Designing a minibinder for a YcfH-like putative deoxyribonuclease

This site sets a nonpolar helix face beside a beta strand, with charged side chains around the rim. A binder has to shield the oily surface without stranding polar groups away from water. The target is a putative deoxyribonuclease similar to YcfH, type 4, from Alphaproteobacteria, and the binder has 81 residues. All structures and binding outcomes here are predicted from modelled complexes, not measured.

Target sequence: MGLDAGPRFYRSFETQKEVFERVLTACARAGDKVLTIHSVRSAKAVLDMIEQHLPPQQGTAVMHWFTGSASEARRAVDMGCYFSVNHEMLANPKHAALVKNLPLDRLLTETDGPFTALGERPAKPSDVRTAISKLALLLERSEDVVAELLIANLKRLLSLRT

Starting binder: MSYEELREELLEILEEMKEELKENGIEFPIYDADGKPIPFSDPEEIRKEAGYNPMIRIITSEAIAEFYLVGGKLYLILERR

Structure prediction before any mutation:
Amino acid sequence: MGLDAGPRFYRSFETQKEVFERVLTACARAGDKVLTIHSVRSAKAVLDMIEQHLPPQQGTAVMHWFTGSASEARRAVDMGCYFSVNHEMLANPKHAALVKNLPLDRLLTETDGPFTALGERPAKPSDVRTAISKLALLLERSEDVVAELLIANLKRLLSLRT
Amino acid sequence: MSYEELREELLEILEEMKEELKENGIEFPIYDADGKPIPFSDPEEIRKEAGYNPMIRIITSEAIAEFYLVGGKLYLILERR
Repeated sequence: MGLDAGPRFYRSFETQKEVFERVLTACARAGDKVLTIHSVRSAKAVLDMIEQHLPPQQGTAVMHWFTGSASEARRAVDMGCYFSVNHEMLANPKHAALVKNLPLDRLLTETDGPFTALGERPAKPSDVRTAISKLALLLERSEDVVAELLIANLKRLLSLRT
Repeated sequence: MSYEELREELLEILEEMKEELKENGIEFPIYDADGKPIPFSDPEEIRKEAGYNPMIRIITSEAIAEFYLVGGKLYLILERR
């Protein structure tokens, strides 16, 4: 099982995989780094490469918009991964159910404003507020508590080192 | 790892792969977030075209590095933290 690629992009896919593998290997030597990985349809292959090249003591991966299986999610959690979610992901009941079962201390959301690089599309303040509101309902906590959790999680992630 | 050290390692990777990137039609302009693009685009325009969805984002204590694939071109945007 490889990374997600349509038939007409197969050669570009192998090059993308090689770039990813090389970058991941270089970052593992440096320690104290965070990778945000967009892994909608290639969760197994991405987790295999993270396990091979970025063990938990050498860095931390953030799975952006993770929609893999429950077992793949458990694997990612065991490897130390964080999960970045947005309001569109939370609108899907199946994906929301997956998010509800993730450890609270591993959840992240898109940062405020379109000038941070965490969202799949421009992150508007209203989109971030909507994600917090949906998470609050999903997790049965106040919006203030969810916002504090997300900020604490992000601070912990950014302070990690090998 | 300092910003300068990460920049050098990423540039070395890209240089080592440049023929393979070129063979697959992937141009590889490099942007310094301090505003010296290679080539022709504002880093923020690249982010907008990609929907703020990088292929890879690396955040270290000193730097943020992002790779975007936009229009068949691979862009590196590197910022000091």

The binder's first helix lies along the target helix, and its second strand pairs with target V34 and T36. Each design is made from and compared with the reference, the best so far. Substitutions always refer to the binder.

Q: What does N24E/A50R/R81M do?

A: The modelled interaction gets weaker, and the starting binder remains the reference. N24, on the first helix, hydrogen-bonds to target T15, while A50 and R81 have no consistent contact. The new complex cannot be modelled reliably, so the cause is unclear.

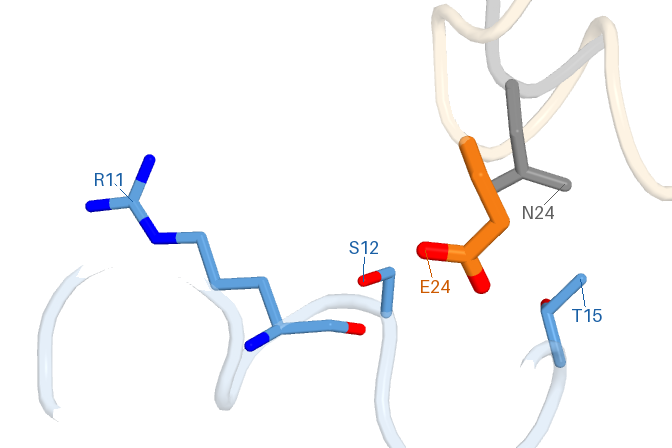
N24E near target R11, S12 and T15, with the old side chain gray, the new one orange and target residues blue. The close-ups each come from a single predicted structure, whose polar contacts are dashed; only those that persist from model to model count as bonds in the text.

Q: What about N24I alone?

A: The predicted effect is neutral, so N24 stays. Isoleucine gives up the hydrogen bond and rests against target S12 and T15, suggesting that nonpolar contact can stand in for that bond.

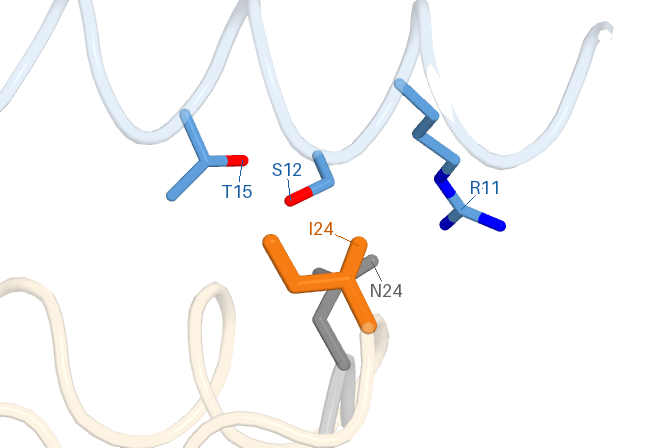
N24I near target R11, S12 and T15, with the old binder laid onto the new pose.

Q: How does R57K fare?

A: Predicted binding is about the same, and R57 stays. On the second strand, arginine hydrogen-bonds to target T36 and touches L118, whereas lysine bonds to the backbone of G119. Both keep the backbone pairing with T36, which may matter more than the side chain.

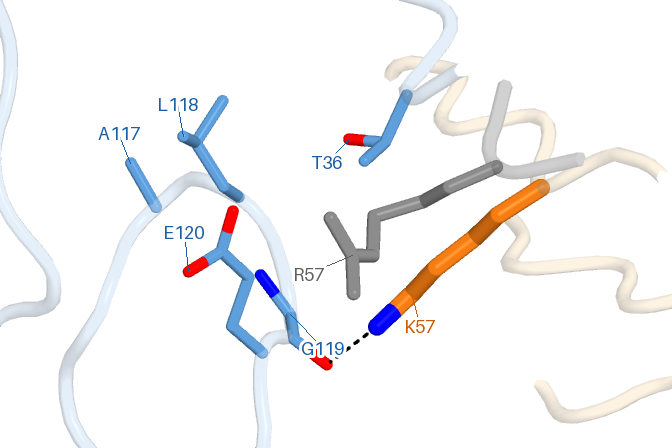
R57K with target T36 and A117 through E120.

Q: What happens with E20K/L69F?

A: This design is predicted to bind more tightly and becomes the reference. On the first helix, E20 sits near the like charge of target E18, and lysine turns that repulsion into a salt bridge. On the third strand, L69 only grazes target Q16, while the larger phenylalanine meets Q16 and F9. Either substitution, or both, could account for the gain.

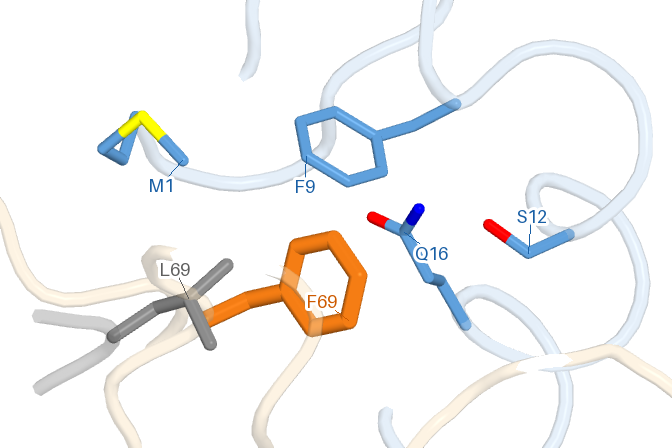
L69F with target M1, F9, S12 and Q16.

Q: What is the effect of T60S?

A: It is computed to be favorable and is carried forward. Both side chains lie against target K33, so the direct contact does not explain the result. Binder I59 gains contact with target V34, and R57 with G119, so dropping a methyl group may let the strand settle differently.

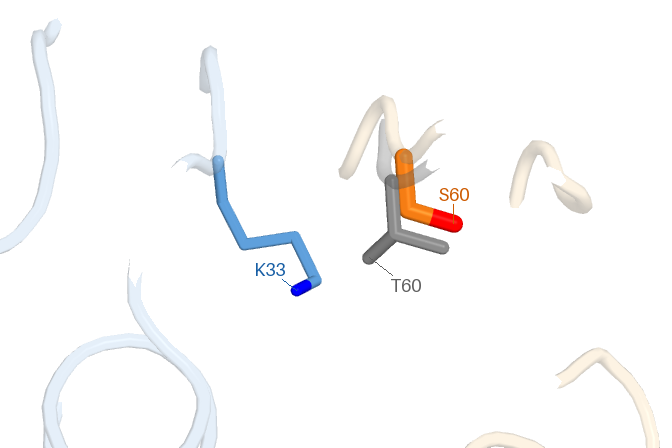
T60S beside target K33.

Q: And I56V, on the same strand?

A: The modelled interaction gets stronger, and V56 joins the reference. Isoleucine touches target F20, L35 and I37. Valine keeps F20 and L35, and neighboring binder M55 now reaches target G2. The smaller branched side chain may fit this nonpolar spot more comfortably.

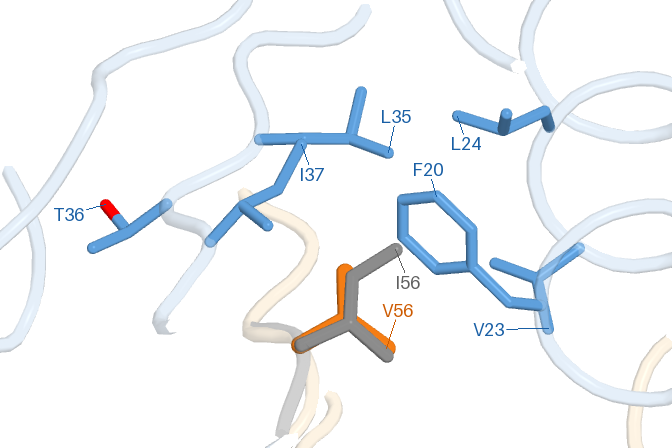
I56V with target F20, V23, L24, L35, T36 and I37.

Q: What follows from L6F?

A: The predicted effect is positive, and the reference takes F6. Leucine, early in the first helix, makes no lasting target contact. Phenylalanine reaches target A26, C27, A30 and K33, so its broad ring probably covers a shallow patch that leucine leaves open.

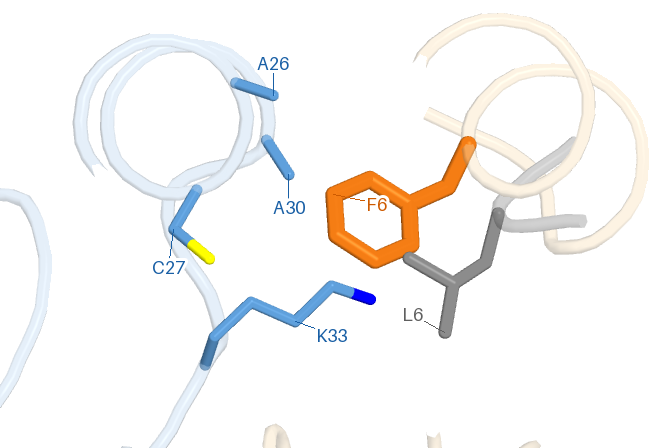
L6F with target A26, C27, A30 and K33.

Q: How does F6L/L10F/I13V compare?

A: It is predicted to bind more weakly and is dropped. Position 6 loses its contacts, and V13 keeps target R22 but loses V23. F10 reaches V23, where L10 has no regular contact, but a ring farther along the helix apparently does not make up for those losses.

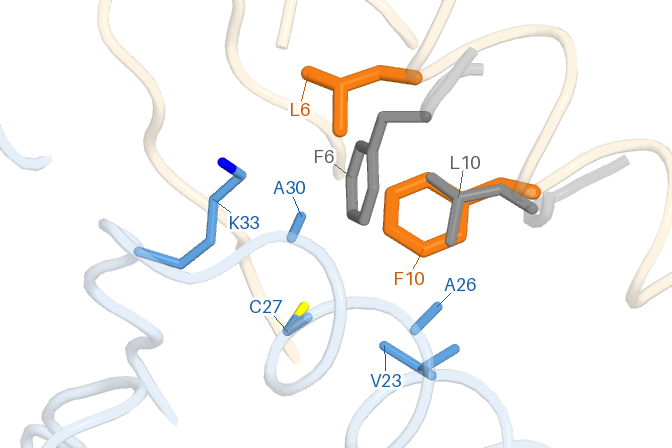
F6L and L10F with target V23, A26, C27, A30 and K33.

Q: What does Y52W do?

A: The modelled interaction is essentially unchanged, so Y52 stays. Either ring in this loop leans on target R121. Next door, binder N53 trades hydrogen bonds to target M1 and H64 for one to H38, with no evident net benefit.

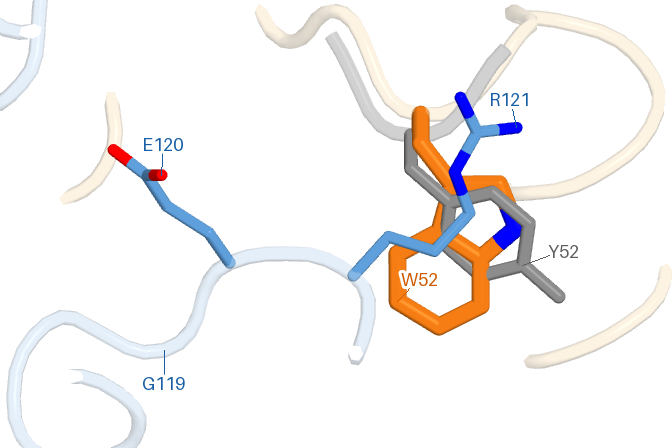
Y52W with target G119, E120 and R121.

Q: What comes of M1I/V56W/S60Q?

A: The predicted effect is strongly negative, and the reference stands. At the binder's tip, I1 keeps target A30 but loses R29, while Q60 still touches K33. W56 keeps target F20, loses L35, and reaches V19 and the backbone of G2. Binder F6 also loses target A26 and A30. The bulky tryptophan may shift the binder, though it is not tested alone.

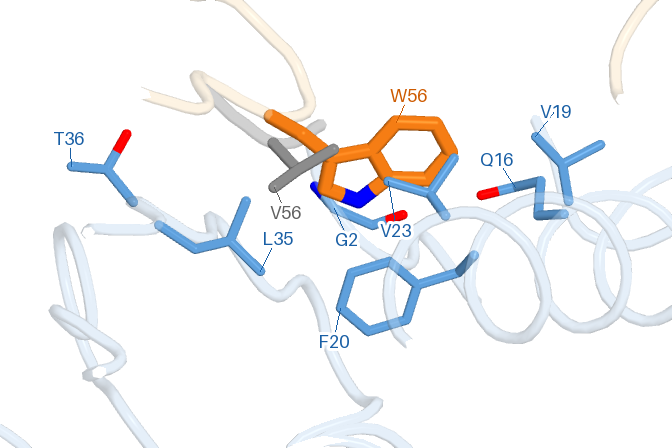
V56W with target G2, Q16, V19, F20, V23, L35 and T36.

Q: What about F6L/F69L?

A: The modelled interaction gets much weaker, so both phenylalanines stay. L6 again loses the patch from target A26 to K33, while L69 still touches target F9 and Q16. The contacts and the earlier L6F result point to position 6, but position 69 may contribute too.

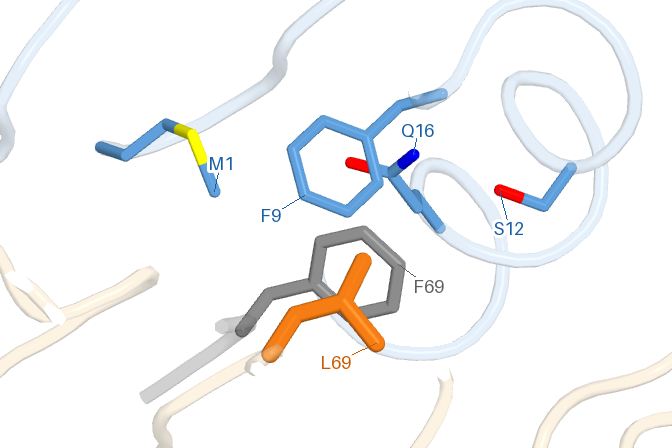
F69L with target M1, F9, S12 and Q16.

Q: How does I13A fare?

A: It is computed to be highly unfavorable and is discarded. In the middle of the first helix, isoleucine lies across target R22 and V23, whereas alanine only brushes R22. The lone methyl group likely leaves a gap over the target helix.

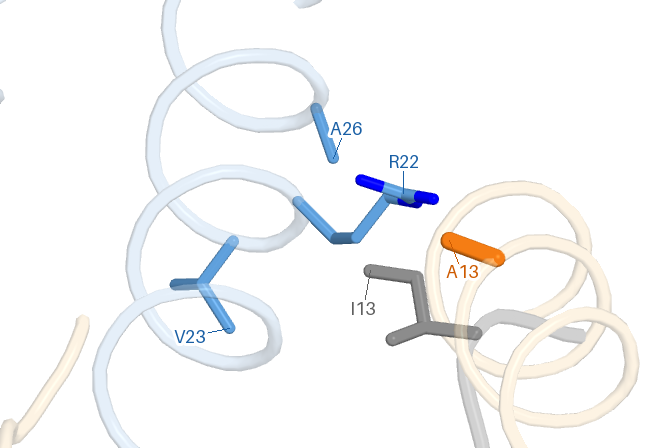
I13A with target R22, V23 and A26.

Q: What happens with R7K/E9M/S41E?

A: The predicted effect is positive, and all three enter the reference. E9, on the first helix, forms a salt bridge with target R29, while methionine instead lies against A26. Binder F6 loses A26, and M1 loses R29 and A30. Positions 7 and 41 make no consistent contact before or after. Nonpolar cover from M9 is a plausible cause, but its share is not isolated.

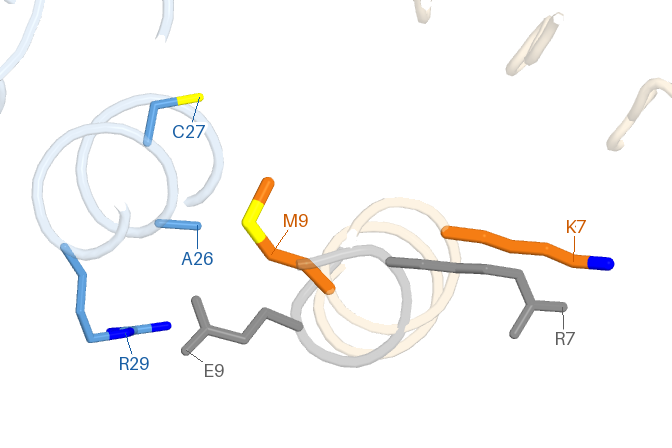
E9M and R7K with target A26, C27 and R29.

Q: What is the effect of N53E?

A: Predicted binding holds level, so N53 stays. This loop asparagine touches target H38 and hydrogen-bonds to H64. Glutamate bonds to both histidines and pairs its backbone with target G2. The cost of pulling a charge from water may offset the added bonds.

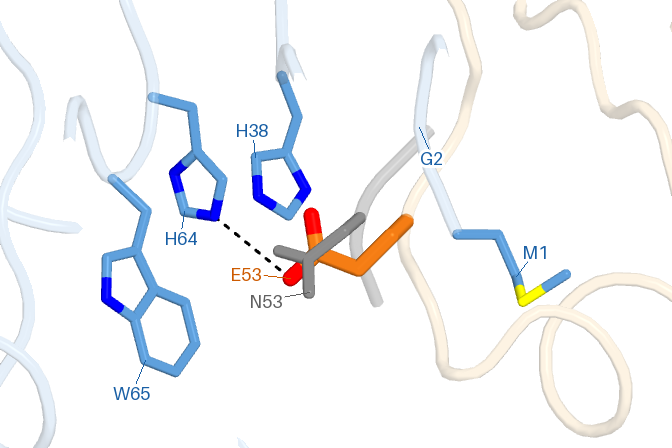
N53E with target M1, G2, H38, H64 and W65.

Q: And M17K?

A: The computed effect is neutral, and M17 is retained. On the first helix, methionine contacts target E18, V19 and R22. Lysine forms a salt bridge with E18 but loses V19, which seems an even trade.

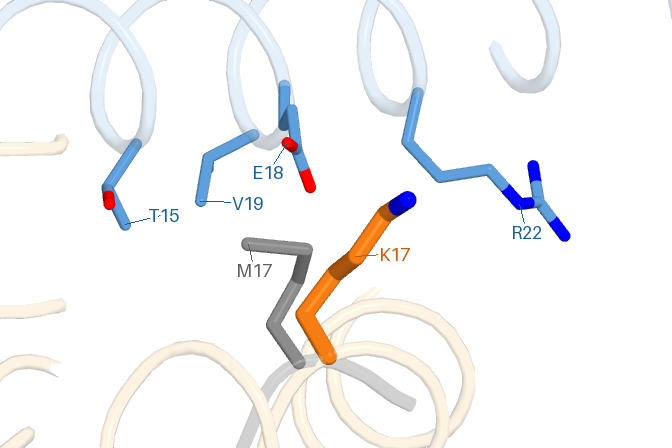
M17K with target T15, E18, V19 and R22.

The best design overall carries L6F/R7K/E9M/E20K/S41E/I56V/T60S/L69F. It is predicted to bind far more tightly than the starting binder, with a confidently modelled interface.

Final binder: MSYEEFKEMLLEILEEMKEKLKENGIEFPIYDADGKPIPFEDPEEIRKEAGYNPMVRIISSEAIAEFYFVGGKLYLILERR

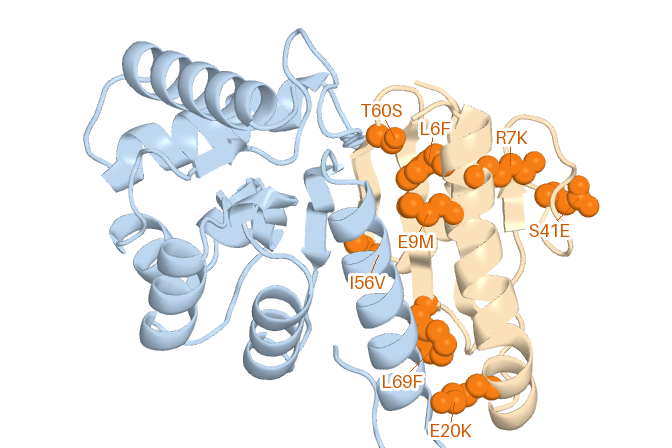
The whole final complex, with the target pale blue, the binder pale orange and side chains that differ from the start as orange spheres.

Q: What does this target want from a binder?

A: The predictions favor nonpolar cover along the target helix, most clearly phenylalanine at binder position 6, near target K33, and isoleucine at 13, over R22 and V23. They also favor a strand whose positions 57 and 59 pair with target T36 and V34, with compact valine at 56 against F20 and L35, and small serine at 60 beside K33. Binder I58 and F67 add cover over target V23.

Lysine at 20 opposite target E18, methionine at 9 over A26 and phenylalanine at 69 near Q16 belong to favorable designs, though none is introduced alone. Positions 17, 24, 52, 53 and 57 tolerate the single substitutions tried, and extra polar bonds bring no automatic predicted gain. The predictions argue against shrinking position 6 or 13 and, less certainly, against bulk at 56 and 60 or a negative charge facing target E18.